# Refining a nanobody against a Flavobacterium T9SS sorting domain

The target is the T9SS type A sorting domain-containing protein from Flavobacterium sp.

Target sequence: DTWNTEFVAALSNENFAFTNFNFYPNPVKDNLKISNNSVIDSVEILSLLGQKMIAKNVNSLETEISLSELSSGIYFVKVSSLGLEKVLKIVKE

Starting nanobody, numbered sequentially rather than by an antibody scheme: QVQLQESGGGLVQPGGSLRLSCAASGSVDSIFLIGWYRQPPGKQREWVATITDEGRLFYADSVKGRFAISRDNAKNTVYLQMNDLKPEDTAVYYCNALSAYGKSWGQGTQVTVSS

Predicted structure:
């Protein structure tokens, strides 16, 4: 039953935590802006190996993370909201 | 979600070999990285090796030349071939996935290197 599976997956999916989630720019030079309809608990920037490079407690609907100290390359952004996590790949210039 | 199950641990003499397996299930297409970590007795968990979704391989200095990470996409399984094992390699070995849904850990598999 495809629609029942999608409905159940939507209810158990982190979609409730990350509605109207947005991040920009990507590629990013210095500052990454993140916004969400639910409170962002925290943001972590992870290296290509998954190592924590930056961690910030946010407790707000939006935040800005400075990446100016990081080398150019690929990083992952881990965003926590309502006990759920979302991970995105970004390019730092 | 991503679920991980390690296997292949055991007791081995110094200089011996073991191959660990990390079987991934669930949202496996969302995985960016799979890594091996280990926790020696009484010590903090430490990174061992990583394979990316693009096939790039990375190793901690302490295992370079002795350990090899590889992947079988048909089985959704990542392997850690451990050669020339030393008592210092004794640890619980964990695999970890970084996916679109966050980090997932397996339950661990014990590797003991002893005479």
């Amino acid at each position: 039953d495809t629609w029942n599976t999608e409905f159940v997956a939507a209810l158990s999916n982190e979609n409730f935590a990350f509605t109207n989630f947005n991040f920009y720019p990507n590629p990013v030079k210095d500052n990454l802006k993140i916004s969400n309809n639910s409170v962002i608990d925290s943001v972590e920037i992870l290296s290509l190996l998954g190592q924590k490079m930056i961690a910030k407690n946010v407790n707000s609907l939006e935040t800005e993370i400075s990446l100016s100290e990081l080398s150019s390359g690929i990083y992952f952004v881990k965003v926590s909201s309502l006990g759920l996590e979302k991970v995105l790949k970004i390019v730092k210039e | 979600q991503v679920q991980l199950q390690e296997s292949g641990g055991g007791l081995v003499q110094p200089g011996g070999s073991l191959r660990l397996s990390c079987a991934a299930s669930g949202s496996v297409d969302s995985i960016f990285l799979i890594g091996w970590y280990r926790q020696p007795p009484g010590k903090q968990r430490e990174w061992v090796a990583t394979i990316t979704d693009e096939g790039r391989l990375f190793y901690a200095d302490s295992v370079k030349g002795r350990f090899a990470i590889s992947r079988d996409n048909a089985k959704n399984t990542v392997y850690l071939q451990m050669n020339d094992l030393k008592p210092e390699d004794t640890a619980v070995y964990y695999c970890n996935a970084l996916s679109a849904y966050g980090k997932s850990w397996g339950q661990g598999t014990q590797v003991t290197v002893s005479s």

Every structure and binding effect described here is computed, not measured.

## F58→L

The first candidate changes F58 in the binder's CDR2, which rests against the target's loop residues L48 and L49. The F58→L variant's predicted affinity for the target is about the same as the starting design's.

Leucine reaches both target leucines, and binder R56 gains a contact with L48, so an aromatic ring seems unnecessary here. The starting design remains the current lead.

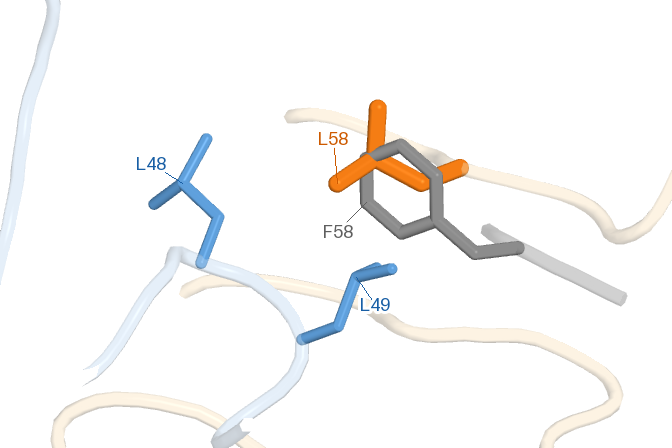
F58→L beside target L48 and L49, with the old side chain gray, the new one orange and target residues blue. Dashes in these pictures mark polar contacts in a single prediction; the text counts only contacts that most of the models share.

## L33→N and S99→G

Binder L33, in CDR1, sits against target L48, L49 and F76, while S99 in CDR3 only grazes target V87. With both substitutions in place, predicted binding holds.

N33 trades the nonpolar contacts for a hydrogen bond to the backbone of target L48, which may offset their loss. G99 brushes V87 much as serine does. Neither substitution is kept.

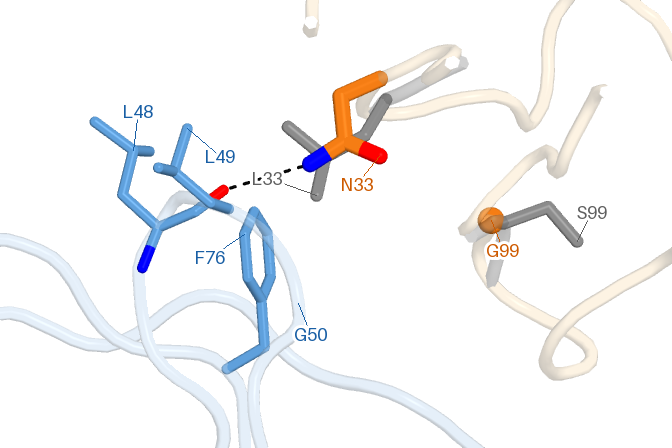
L33→N and S99→G, with target L48, L49, G50 and F76.

## F58→H

This candidate gives binder position 58 a histidine in place of the phenylalanine touching target L48 and L49. Once F58→H is made, the modelled interaction with the target is strengthened.

H58 touches only L49, and binder L33 also loses its contact with L48. A smaller, more polar ring may suit this spot, but the contacts alone do not explain the gain. This candidate becomes the current lead.

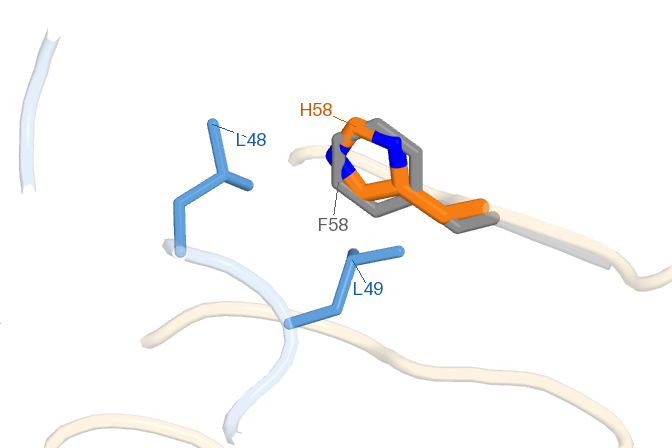
F58→H, with target L48 and L49.

## L98→F and S99→K

In the binder's CDR3, L98 nestles against the target's strand residues L46, F76 and V87, and S99 lies at the edge of V87. In the variant carrying L98→F and S99→K, the predicted interaction is greatly weakened.

The model finds no reliable way to dock it. Phenylalanine may crowd a patch that fits leucine, or lysine may bring unwelcome bulk and charge next to V87. The two effects cannot be separated, and the current lead stands.

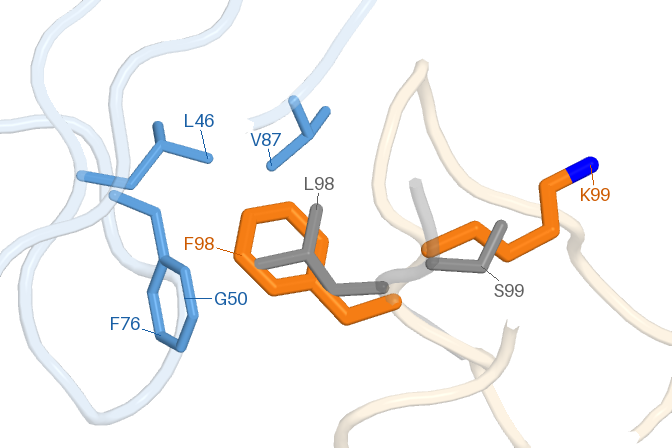
L98→F and S99→K laid onto the earlier design's pose, with target L46, G50, F76 and V87.

## L33→R and A100→S

Binder L33 now contacts target L49 and F76, and A100 in CDR3 forms a backbone-to-backbone hydrogen bond with target V87. Per the model, L33→R together with A100→S probably impairs recognition of the target severely.

No convincing complex emerges. Serine can in principle make the same backbone bond, so suspicion falls more on the long, charged arginine facing nonpolar residues, though neither is tested alone. Both are dropped.

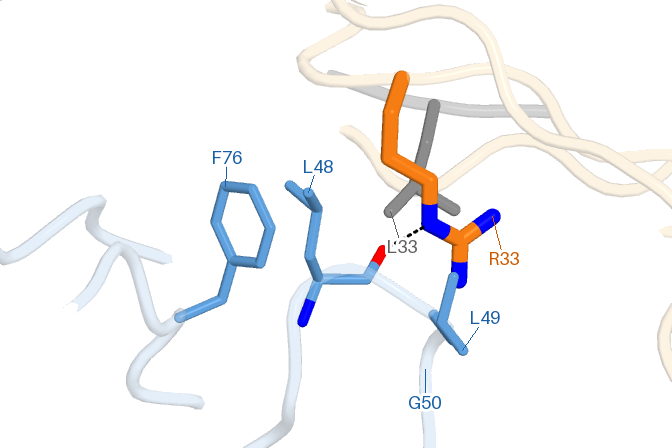
L33→R, with target L48, L49, G50 and F76.

## G102→D

G102, in the binder's CDR3, lightly touches target E85 and V87. Bearing the G102→D substitution, the binder is predicted to bind much less strongly.

Its placement on the target becomes uncertain. Aspartate puts a negative charge near the target's acidic E85 and adds a side chain where there may be no room. The loop may also need a backbone shape that glycine adopts easily. The current lead keeps G102.

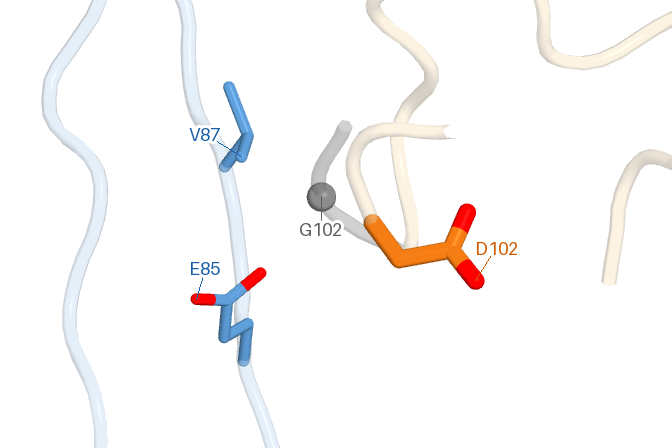
G102→D overlaid on the earlier design's pose, with target E85 and V87.

## F32→W and H58→F

Binder F32, in CDR1, lies across target F76, V87 and K89, while H58 touches target L49. The predicted affinity of the variant with F32→W and H58→F falls sharply.

There is no dependable bound structure to inspect. Returning to F58 undoes an earlier gain, but the starting design docks with that residue, so tryptophan is the likelier cause. Its larger ring system may not fit the site. Neither substitution is carried forward.

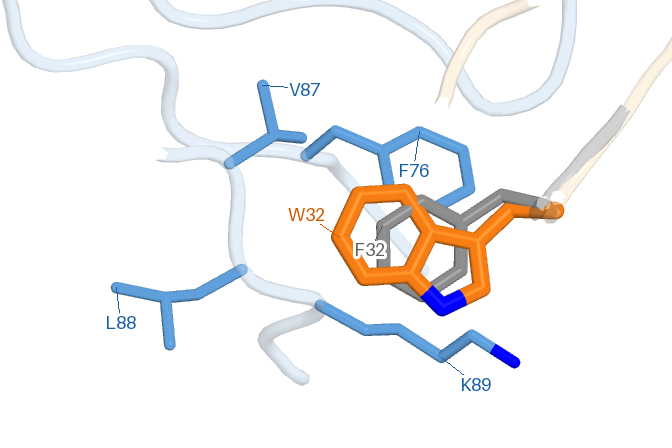
F32→W superimposed on the earlier design's pose, with target F76, V87, L88 and K89.

## A100→M and G102→D

Both positions lie in the binder's CDR3, where A100 bonds to the backbone of target V87 and G102 skims E85 and V87. For A100→M combined with G102→D, predicted binding worsens greatly.

The model cannot settle on a binding mode. Because G102→D has this effect by itself, the result says little about methionine, except that it offers no rescue. The current lead is unchanged.

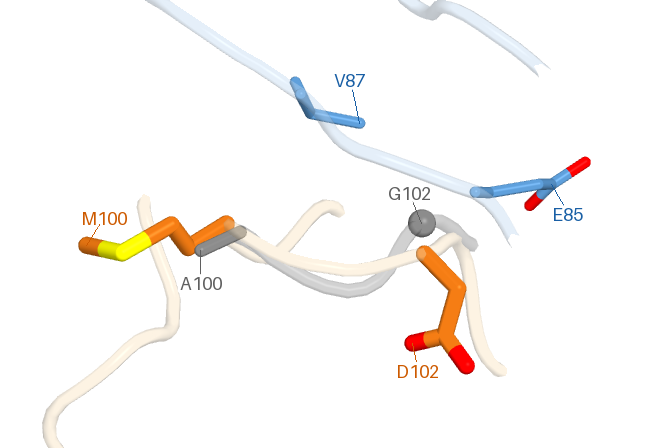
A100→M and G102→D laid onto the earlier design's pose, with target E85 and V87.

## F32→L and D53→G

Binder F32 covers target F76, V87 and K89. D53 in CDR2 forms a salt bridge with K89 in the starting design, but makes only glancing contact in the current lead. Once F32→L and D53→G are made, the computed interaction is badly undermined.

No trustworthy pose results. Leucine lacks the flat aromatic face, and glycine removes a negative charge near K89. Either loss could matter, and both substitutions are discarded.

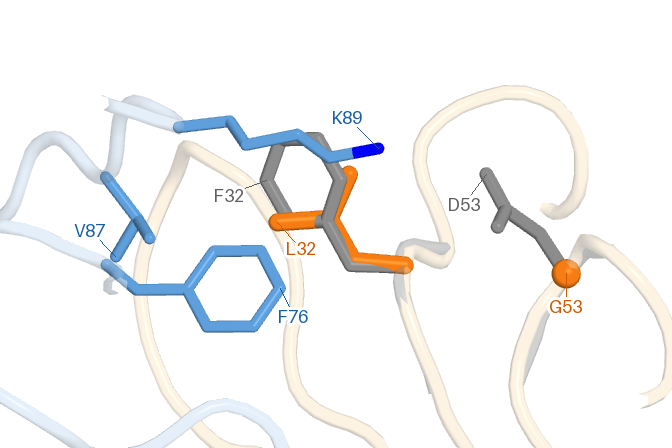
F32→L and D53→G overlaid on the earlier design's pose, with target F76, V87 and K89.

## F32→I

Here the only change is to binder F32, the ring lying against target F76, V87 and K89. In the F32→I variant, the predicted interaction is far weaker.

The model cannot place this nanobody with confidence. Isoleucine is also hydrophobic, so that property alone is evidently not enough. Together with the tryptophan and leucine candidates, this suggests that the site needs phenylalanine's particular size and flat shape. F32 stays.

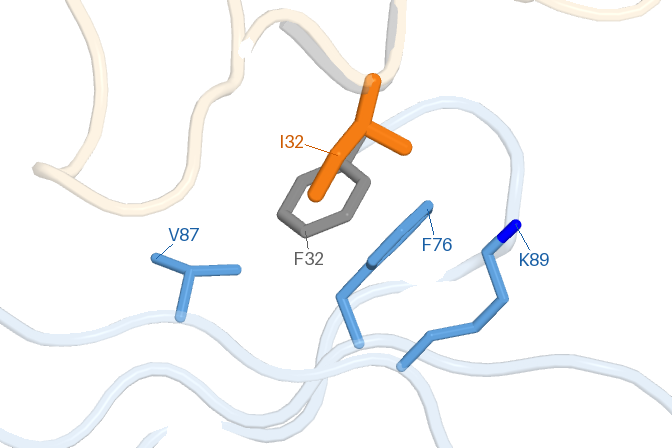
F32→I superimposed on the earlier design's pose, with target F76, V87 and K89.

## D53→E and K103→E

Binder D53 only just reaches target K89, and K103 in CDR3 donates a hydrogen bond to the backbone of target G50. Per the model, D53→E with K103→E probably enhances recognition of the target.

The nanobody shifts position. E53 forms a salt bridge with target K89, while E103 forms one with target K78 and makes a backbone hydrogen bond to E85. Glutamate's extra reach at 53 and the charge reversal at 103 both plausibly help, though their shares are unknown. This candidate becomes the current lead.

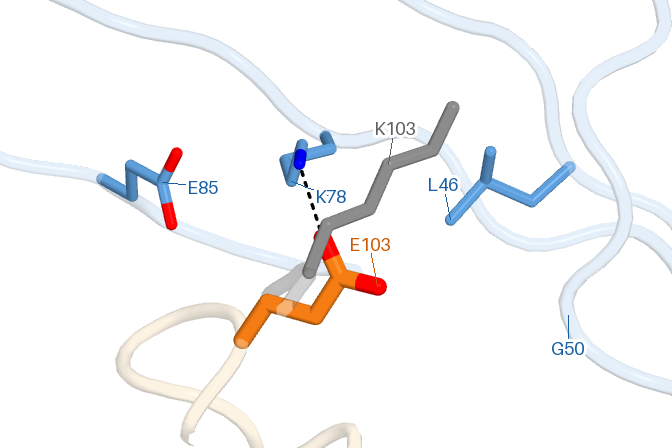
K103→E, with target L46, G50, K78 and E85.

## Y101→F

Y101, in the binder's CDR3, makes only faint contact with target E85. Bearing the Y101→F substitution, the binder is expected to bind with essentially unchanged strength.

F101 brushes E85 in the same way, suggesting that the tyrosine hydroxyl contributes little in this pose. The current lead retains Y101.

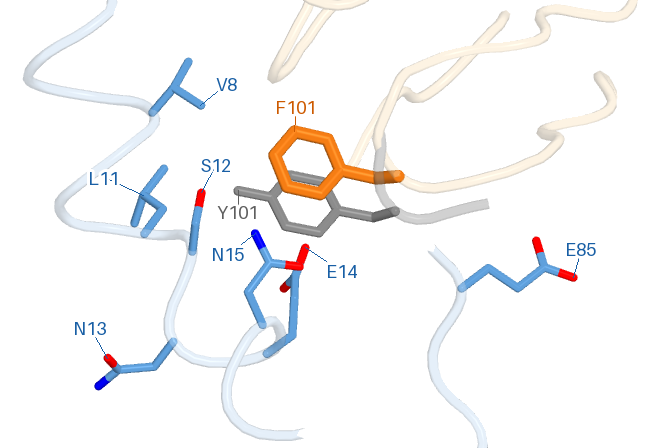
Y101→F, with target V8, L11, S12, N13, E14, N15 and E85.

## S27→P and T50→V

Binder S27, in CDR1, has no lasting contact with the target, and T50 in CDR2 just grazes target L49. The predicted affinity of the variant with S27→P and T50→V increases greatly.

P27 lightly touches V8 in a target helix, and V50 still only grazes L49, so these contacts hardly account for the gain. Proline may stiffen CDR1 in a useful shape, and valine replaces a hydroxyl with a methyl group beside a nonpolar neighbor. Neither is tested alone, and both enter the current lead.

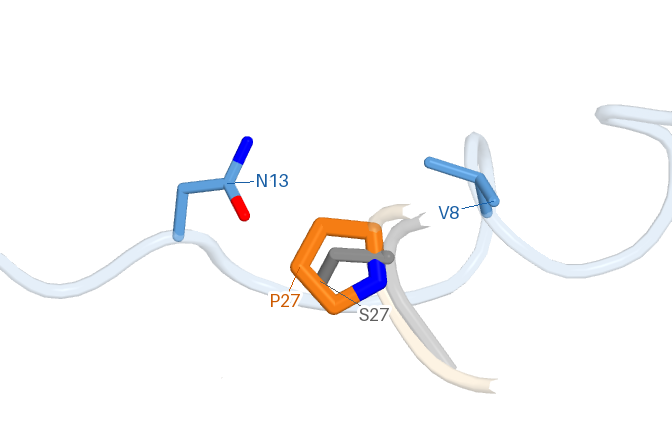
S27→P, with target V8 and N13.

## V28→G and L33→P

In the current lead's CDR1, V28 leans on target W3, and L33 meets target L48, L49 and F76. With V28→G and L33→P together, modelled binding worsens drastically.

No credible docked arrangement is found. Glycine removes the side chain that meets W3, while proline removes a backbone hydrogen-bond donor and may distort the segment that holds binder F32. Either could be responsible, and neither is kept.

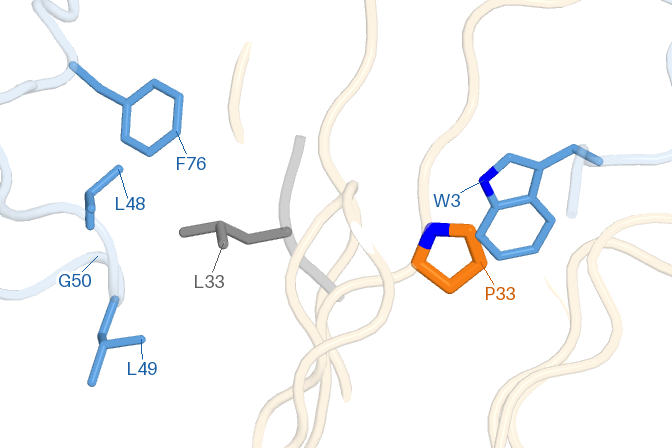
L33→P laid onto the earlier design's pose, with target W3, L48, L49, G50 and F76.

## S99→D

Binder S99 sits in CDR3, in slight contact with target V87. Once S99→D is made, the predicted interaction is severely undermined.

The model no longer arrives at a well-defined complex. Glycine is tolerated here in an earlier pair, whereas the lysine and aspartate candidates both fare badly. The position probably needs a small, uncharged residue, and the current lead keeps serine.

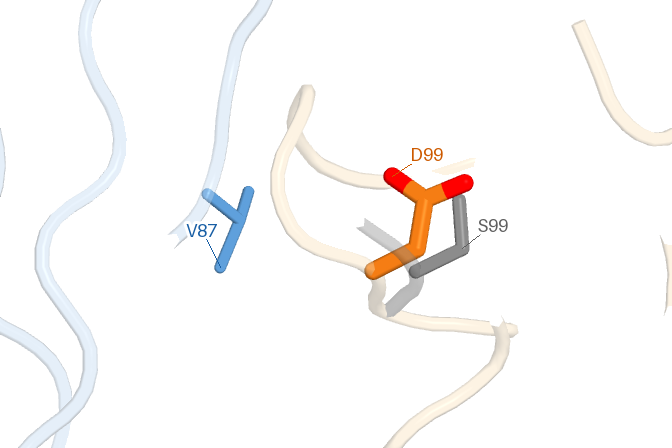
S99→D overlaid on the earlier design's pose, with target V87.

## P27→G and L33→I

Binder P27 brushes target V8, and L33 rests against target L48, L49 and F76. In the variant with P27→G and L33→I, the predicted interaction is weakened.

G27 skims target F7, and I33 keeps L49 and F76 but loses L48. Binder D29 also loses its contact with target T5, as does Y101 with target N13. A floppier CDR1 or isoleucine's different branching could explain the decline. The current lead stands.

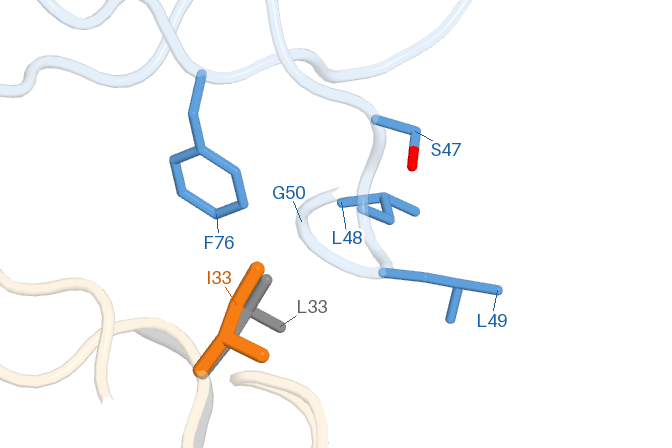
L33→I, with target S47, L48, L49, G50 and F76.

## The resulting nanobody

The best design overall carries S27→P, T50→V, D53→E, F58→H and K103→E. It is predicted to bind far better than the starting design, with a confidently modelled interface.

Final sequence: QVQLQESGGGLVQPGGSLRLSCAASGPVDSIFLIGWYRQPPGKQREWVAVITEEGRLHYADSVKGRFAISRDNAKNTVYLQMNDLKPEDTAVYYCNALSAYGESWGQGTQVTVSS

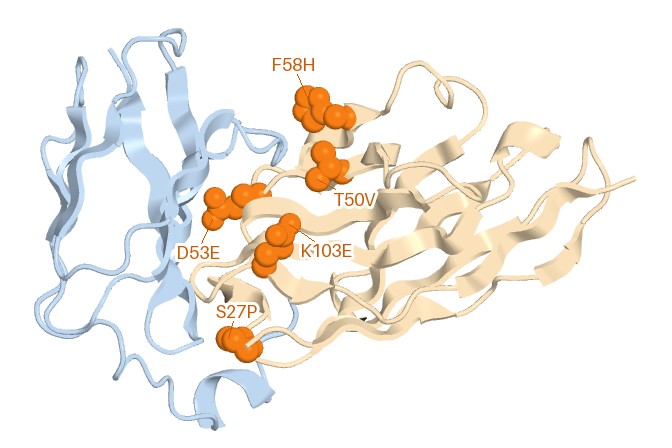
The whole final complex, with the target pale blue, the binder pale orange and side chains that differ from the start as orange spheres.

## What this target wants from a binder

The predictions favor close nonpolar contact with the target's L46, F76 and V87 patch, supplied by binder F32 and L98. Phenylalanine at 32 is the best-supported requirement. Beside them, binder A100 pairs its backbone with target V87.

The target's L48 and L49 loop allows more variety. Binder L33, W47 and H58 cover it, with histidine preferred at 58 and asparagine apparently tolerated at 33. Around the patch, the model favors glutamates at binder 53 and 103 to meet target K89 and K78.

The final model also engages the target's N-terminal end. Binder V28, I31, I34 and R71 gather around target W3, and framework residues N73, A74 and N76 hydrogen-bond to target N4. Binder Y101 bonds to target N13. Proline at 27 and valine at 50 are favored as a pair.

The predictions argue against replacing binder F32 or putting aspartate at 99 or 102, where small, neutral residues do better. Arginine or proline at 33, glycine at 28, phenylalanine at 98 and lysine at 99 also look risky, though each appears only alongside another substitution.